# Editing a minibinder against the ATP synthase epsilon chain

The target is the ATP synthase epsilon chain from Ruoffia.

Target sequence: MAKKHELLQVNIYAPEGLIYTHYSRGIVVKTTDGEMTILPNHIPVITSLTVGSIKVSRREESMADNYIAINGGILEMHDNVVEITATYAIRSRDIDEGKALIEKQQAEAELETALSNNDTVAHRRARIALNRAINKINVKAKNI

Starting binder: VKKVLELERVNGKWIFSLEVTLKRGGKNETYYFEVQVPADASPEVIKRVFRLLERIFEVLKRQ

Predicted structure:
Amino acid sequence: MAKKHELLQVNIYAPEGLIYTHYSRGIVVKTTDGEMTILPNHIPVITSLTVGSIKVSRREESMADNYIAINGGILEMHDNVVEITATYAIRSRDIDEGKALIEKQQAEAELETALSNNDTVAHRRARIALNRAINKINVKAKNI
Amino acid sequence: VKKVLELERVNGKWIFSLEVTLKRGGKNETYYFEVQVPADASPEVIKRVFRLLERIFEVLKRQ
């Protein structure tokens, strides 16, 4: 057994305050340049995040992973501390699937209206809203 | 590089939005970020939102 004596400390904030804090064996995030894995002793990094999930491997291998849905933000890593500041963040356990399904349906309706009106700006915004709703639904499904 | 930062009041909430268009590999790529806060949010929360969106822009621009 190759023991790692160090863990990441993972802190996730949204404008309303601290959303999540735990020690972790590693995380997987979706950056604007693609998916990225950060393990203990990763070199310092700062990057932007897109709509996606943050997968947090907990202290023990026997523990279930935690998932946090985000709508974008910033990740900073140094000295085994990962600081994520998100525009929106919600833990998978706190996601209301029924509400997320309503959000998805609303975004789909907005897409139809945008197509009907030949409105390319509204179409793009509806696509983004749809992607955010689908992300929450997918994140919730991982923790059921 | 195109940066559009907007603030809009909708249904008792402030919606801050940041749209960034960057040229990558000869193509324009557009990124969109949004923060919603209650209309009665404190000035401190509002300042944090602006700082976050400005910082996202600066990080994206460096990439």

Every structure and outcome here is a model's prediction, not an experimental result.

1. How does V45E affect affinity, given that binder Val45 only grazes target Pro15? Predicted affinity increases, and this becomes the best design so far. Glu45 makes no lasting contact, but the binder shifts, bringing its Tyr31, Phe33 and Arg48 against target Ser48, Gly73 and Pro15 and giving up salt bridges to target Arg124 and Asp33. The benefit may come from this repositioning.

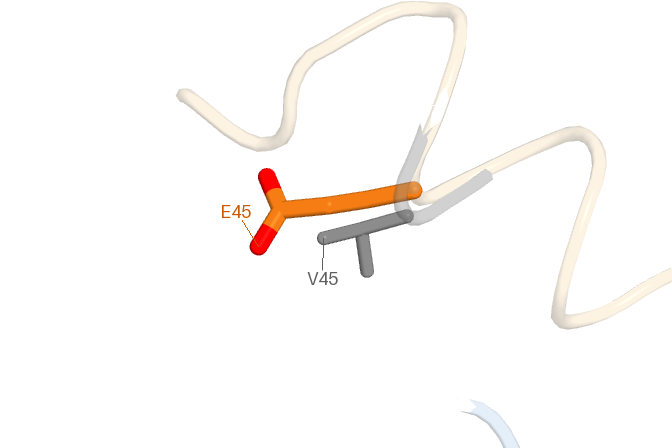
V45E, with the old binder laid onto the new pose, the old side chain gray and the new orange; target residues, blue elsewhere, are too distant to appear. Here and below, any dashes link polar atoms that lie close in one sampled model; the discussion ignores those that don't recur across predictions.

2. Binder Arg62 forms a salt bridge with target Glu76. Would skipping R62A mean missing a better binder? No, predicted binding declines. Alanine cannot keep the bridge, and binder Gln63 loses its hydrogen bond to the backbone of target Ile46, suggesting that arginine steadies this end of the helix.

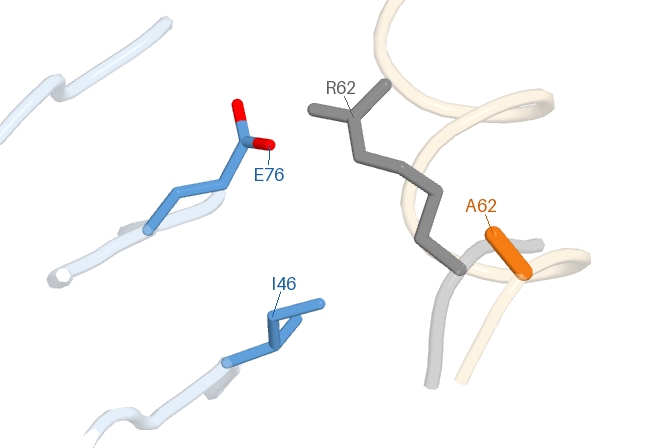
R62A with target Ile46 and Glu76.

3. Binder Val59 rests against target Ile46, Ile74 and Glu76. Does V59T improve or worsen binding? Neither, as modelled, so valine stays. Threonine keeps the same neighbours, probably because it has much the same branched shape.

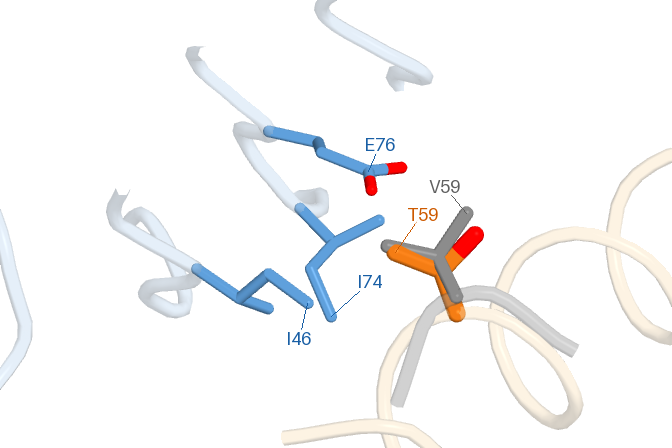
V59T with target Ile46, Ile74 and Glu76.

4. Binder Glu34 and Arg62 pair with target Arg132 and Glu76. What happens with E34Q/R62Y? Predicted binding falls sharply, and the binder cannot be placed reliably. Removing both complementary charges is a plausible cause, though the edits' shares cannot be separated.

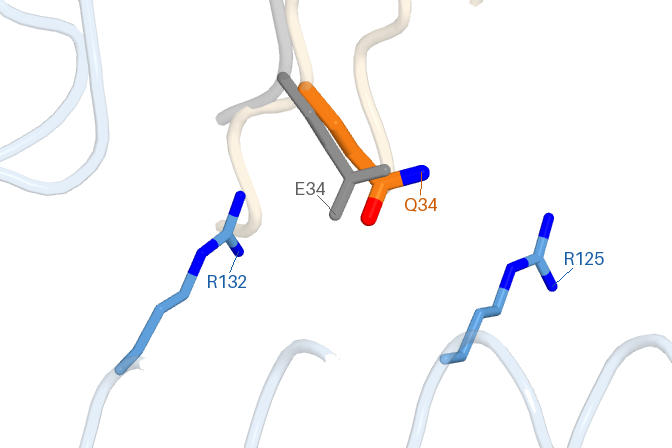
E34Q laid onto the earlier design's pose, with target Arg125 and Arg132.

5. Besides the Glu34 salt bridge, the binder has Val49 brushing target Pro15 and Leu52 nestled among target Ala14, Pro15, Thr85, Ala86 and Thr87. What does E34K/V49A/L52I do to affinity? Computed affinity drops steeply, leaving no trustworthy pose. Lysine may repel target Arg132, and isoleucine may fit poorly in leucine's place.

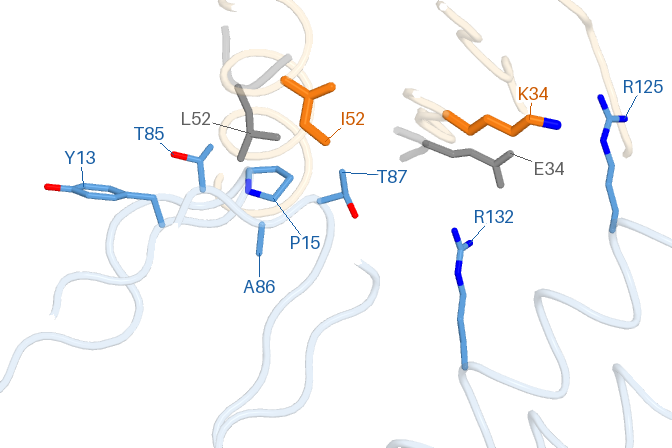
L52I and E34K laid onto the earlier design's pose, with target Pro15, Thr85, Thr87, Arg125 and Arg132.

6. Binder Phe33 lies on target Gly73, and binder Leu60 on target Ile74. Would passing over F33Y/L60F forfeit an improvement? No, it is predicted to bind less well. Tyr33 hydrogen-bonds to the backbone of target Leu49, while Phe60 meets target Thr32 and Ser48. These contacts may be poorer substitutes for the old ones.

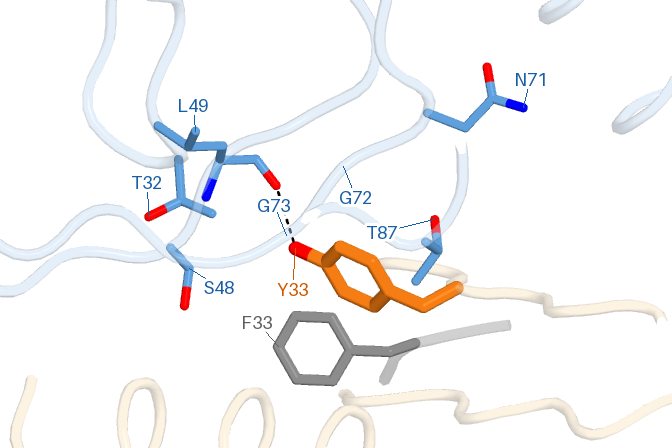
F33Y with target Leu49, Gly72, Gly73 and Thr87.

7. Binder Val37 has no persistent target contact, and Val49 just reaches target Pro15. Does V37I/V49S help or hurt? It improves predicted binding, and both edits carry forward. Neither new residue adds a contact, but binder Glu34 and Val35 settle against target Arg132 and Pro15, so the effect is probably indirect.

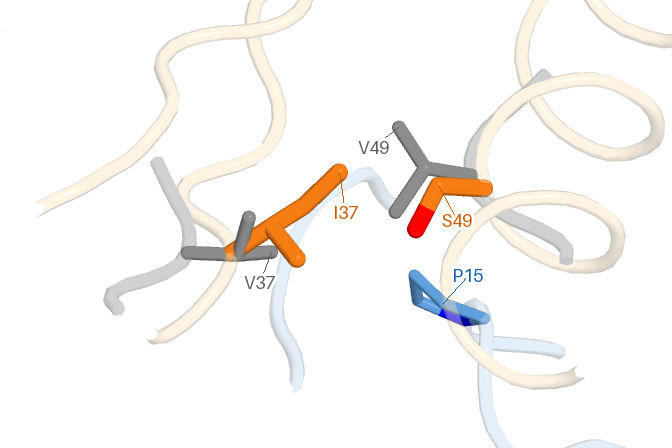
V49S and V37I with target Pro15.

8. Binder Leu52 sits among target Ala14, Pro15, Thr85, Ala86 and Thr87. What follows from L52M? Modelled binding decreases greatly. Methionine keeps all these neighbours except Thr87. So large a penalty for so modest a change suggests that the site prefers leucine's compact branch to a flexible chain.

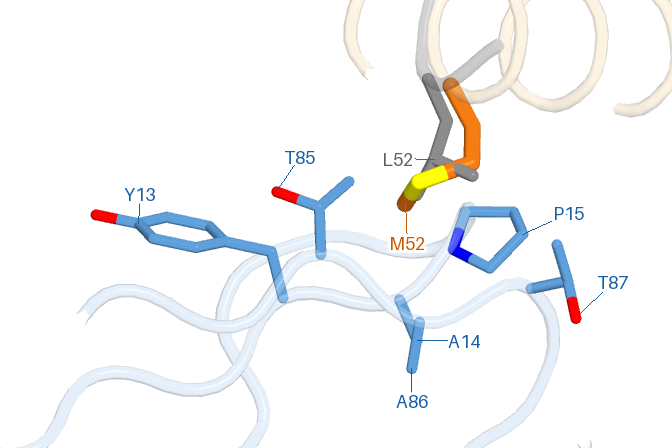
L52M with target Tyr13, Ala14, Pro15, Thr85, Ala86 and Thr87.

9. How does affinity respond when R62S replaces the binder arginine paired with target Glu76? It is predicted to fall a long way, and no dependable pose emerges. Serine is polar, but presumably too short and, being uncharged, unable to replace the bridge.

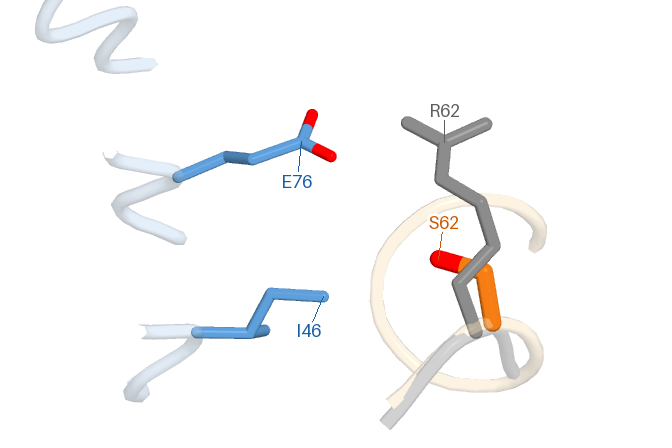
R62S laid onto the earlier design's pose, with target Ile46 and Glu76.

10. Binder Gln36 skims target Arg132, while Arg62 still pairs with target Glu76. Would leaving out Q36E/R62I cost a better binder? No, predicted binding is about the same, and neither edit is kept. Glu36 has no stable partner and Ile62 grazes target Ile46. The binder shifts and its Arg24 pairs with target Asp33, so other contacts may offset the lost bridge.

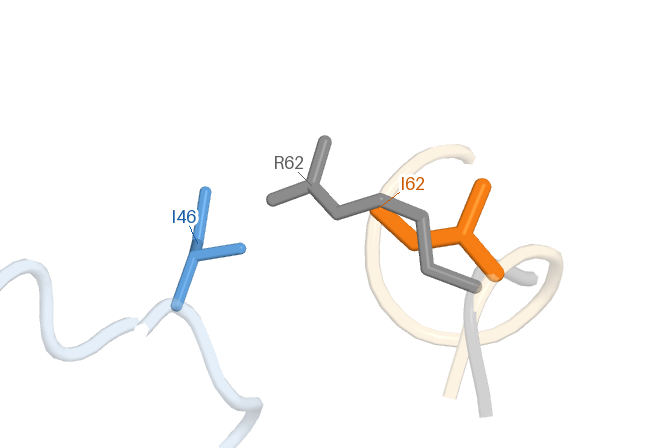
R62I with target Ile46, the old binder laid onto the new pose.

11. Binder Glu34 forms salt bridges with target Arg125 and Arg132 and a backbone hydrogen bond to target Thr87. Does E34I strengthen or weaken binding? It weakens it in the prediction. Only the backbone bond survives, which points to the value of a negative charge beside these arginines.

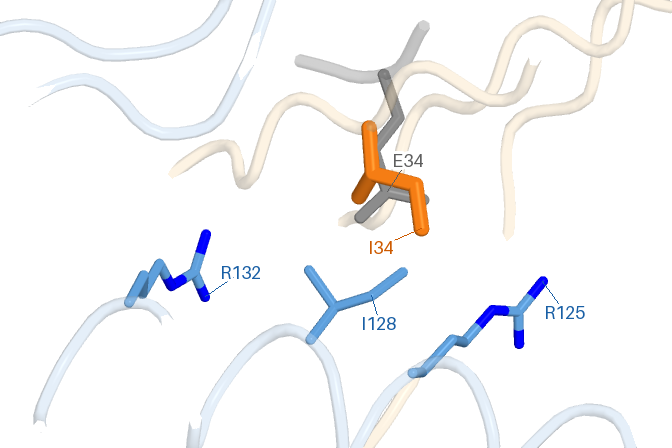
E34I with target Arg125, Ile128 and Arg132.

12. Binder Trp14, Thr30 and Ala39 have no regular contact with the target. What happens with W14L/T30V/A39E? Predicted binding increases, and all three edits join the best design so far. The new residues make no lasting contact either, so the interface does not explain the gain.

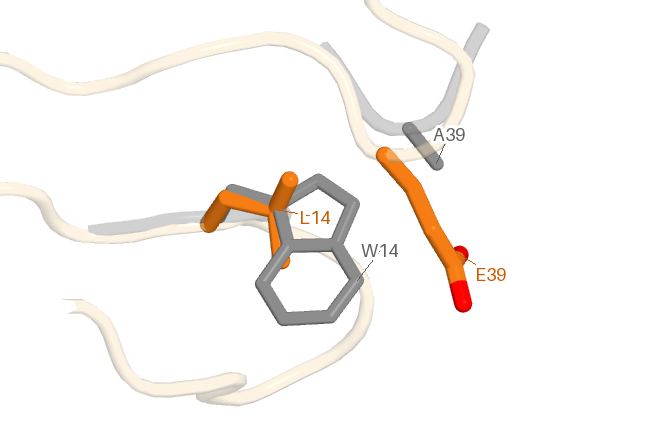
W14L and A39E, with no target residue near enough to draw.

13. Binder Ile15 leans on target Arg125, and binder Leu53 lightly touches target Thr87. What is the effect of I15V/L53A? Expected affinity decreases sharply. Val15 scarcely reaches Arg125, Ala53 loses contact, and binder Glu34 and Val35 no longer pack against target Arg132 and Pro15. Shortening these side chains may loosen both the interface and the fold behind it.

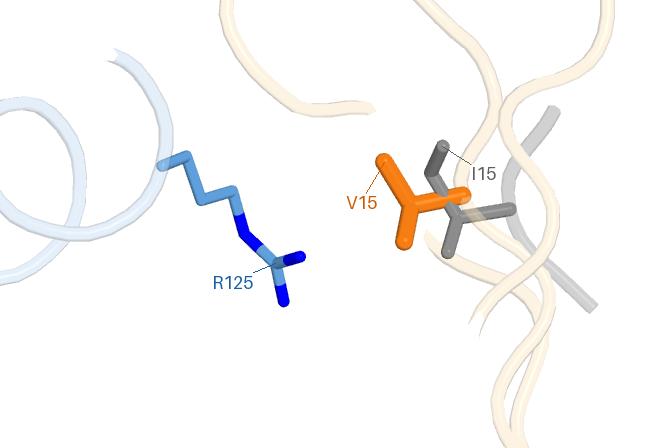
I15V with target Arg125.

14. Binder Tyr32 brushes target Arg125, while binder Glu45 and Phe50 have no steady target partners. Would omitting Y32F/E45V/F50T mean missing an improvement? No, it is predicted to bind about as well, and is set aside. Phe32 and Val45 meet target Ile128 and Pro15 in a shifted pose. New salt bridges appear, but lost packing by binder Ile15, Tyr31 and Phe33 may cancel their benefit.

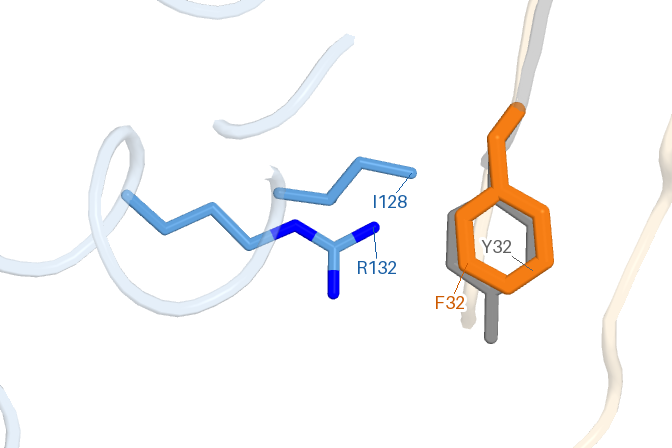
Y32F with target Ile128 and Arg132, the old binder laid onto the new pose.

15. Y32F/F33Y/E45V again replaces binder Tyr32 and Glu45, along with Phe33, which covers target Gly73. Is binding better or worse? Neither, by prediction, and the edits are not kept. Phe32 reaches target Ile128 and Arg132, Tyr33 bonds to the backbone of target Leu49, and Val45 meets target Pro15. The binder shifts and its Glu34 loses target Arg125, in what seems another even trade.

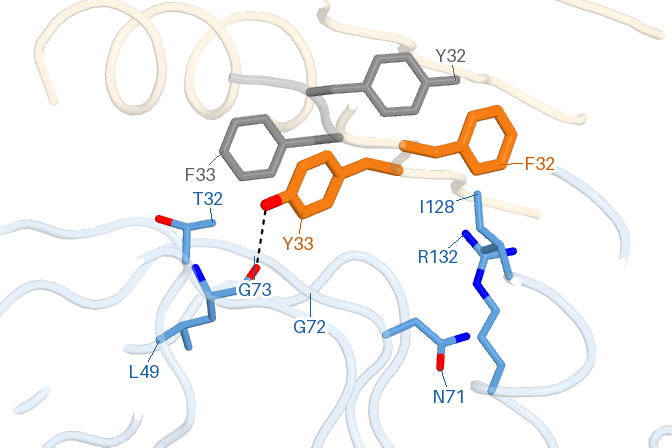
F33Y and Y32F with target Leu49, Gly72, Gly73, Ile128 and Arg132.

16. Binder Ser17 has no consistent target contact, while Tyr32 and Phe33 lie by target Arg125 and Gly73. What does S17T/Y32F/F33Y do? Modelled binding decreases. Thr17 adds no contact, Phe32 meets target Arg124 and Ile128, and Tyr33 repeats its hydrogen bond. In the shifted pose binder Arg48 leaves target Pro15, perhaps a costly loss without Val45 to cover that proline.

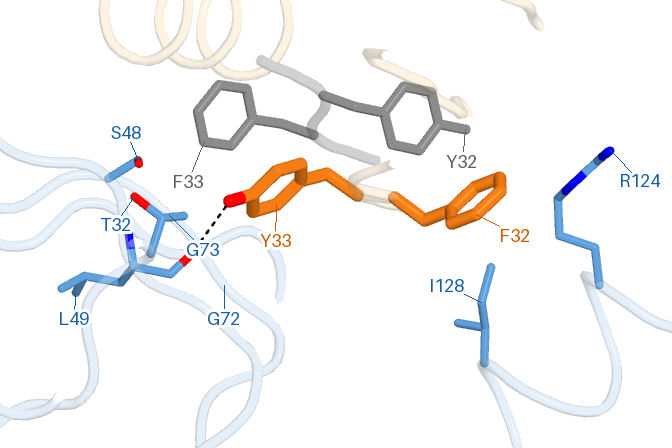
F33Y and Y32F with target Leu49, Gly72, Gly73, Arg124 and Ile128.

17. Binder Glu8 grazes target Arg125, Phe33 covers target Gly73, and Ile56 presses on target Ile74 and Thr85. How does E8R/F33L/I56L change affinity? Predicted affinity drops greatly, with no credible pose. Reshaping two central hydrophobic residues may spoil the fit, and Arg8 may repel the target's arginine, but no single edit can be blamed.

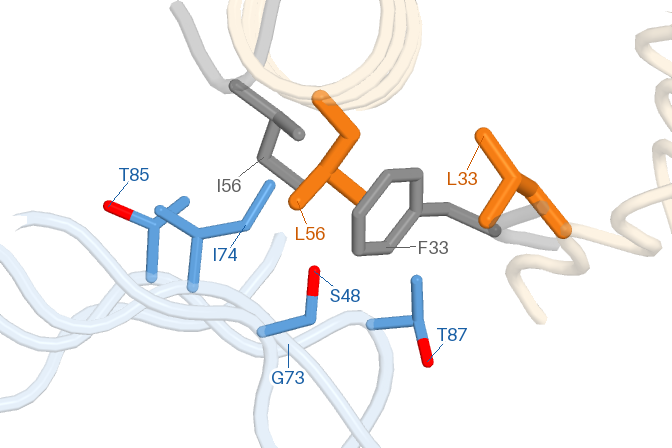
I56L and F33L with target Ser48, Gly73, Ile74, Thr85 and Thr87.

18. F33Y alone adds a hydroxyl to the binder ring lying on target Gly73. Would dropping it mean missing a better binder? No, computed binding declines. Tyr33 bonds to the backbone of target Leu49 and touches target Gly72 and Thr87, but the binder moves, losing packing by Ile15 and Tyr31 and the backbone bond from Glu34. Accommodating the hydroxyl apparently costs more than it returns.

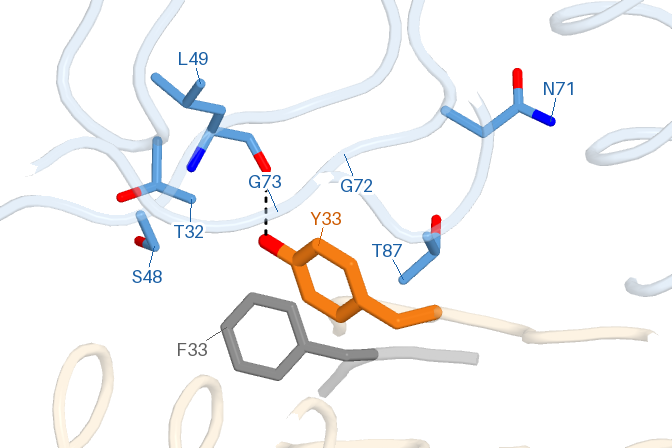
F33Y with target Ser48, Leu49, Gly72, Gly73 and Thr87.

19. Binder Glu45 has no lasting target partner. Does restoring valine with E45V improve or worsen binding? Neither, as predicted, so glutamate stays. Val45 rests on target Pro15, and the pose shifts, exchanging some contacts for others. Glutamate's earlier advantage therefore seems to depend on the surrounding sequence.

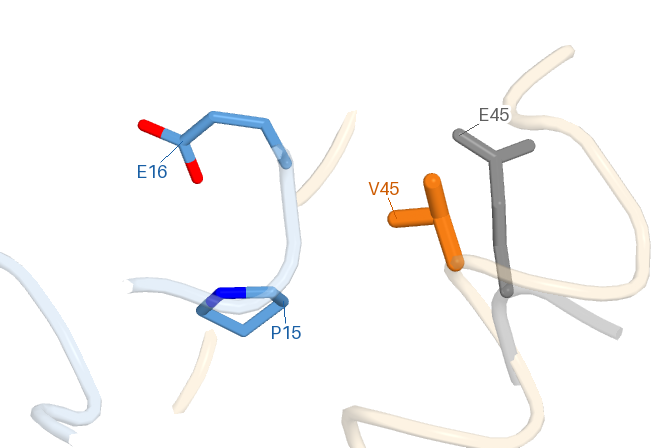
E45V with target Pro15 and Glu16, the old binder laid onto the new pose.

The best overall is design 12, which carries W14L/T30V/V37I/A39E/V45E/V49S. It is predicted to bind far better than the starting binder, with a confidently modelled interface.

Final binder: VKKVLELERVNGKLIFSLEVTLKRGGKNEVYYFEVQIPEDASPEEIKRSFRLLERIFEVLKRQ

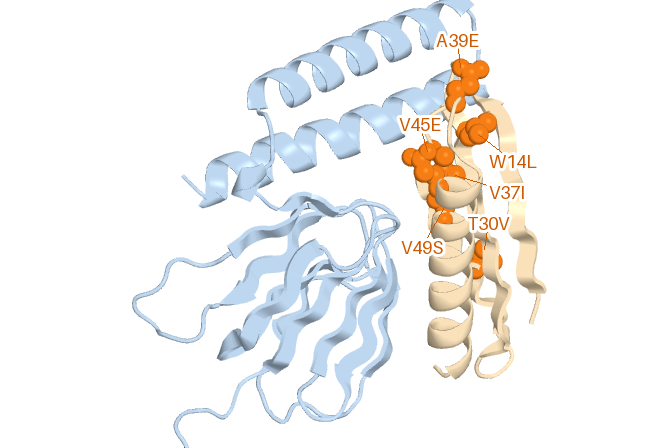
The whole final complex, with the target pale blue, the binder pale orange and side chains that differ from the start as orange spheres.

The predictions favor a binder that presents a helix and an adjoining strand to this target. On the helix, they favor leucine at position 52, against target Ala14, Pro15 and Thr85 through Thr87. Hydrophobic Ile56, Val59 and Leu60 gather around target Ile74, with threonine tolerated at 59. Binder Arg55 and Arg62 supply positive charges for target Glu83 and Glu76. On the strand, the predictions favor phenylalanine at 33, over target Gly73, and glutamate at 34, beside target Arg125 and Arg132. Binder Ile15, Tyr31, Val35 and Arg48 add packing around these.

The predictions argue against methionine at binder position 52, removing the negative charge at 34, small residues at 62, and trimming Ile15 and Leu53 together. Tyrosine at 33 and isoleucine at 62 at best break even, and do so alongside other edits. Every predicted gain comes from positions with little or no target contact, so the favored course is to preserve the central contacts and vary the residues around them.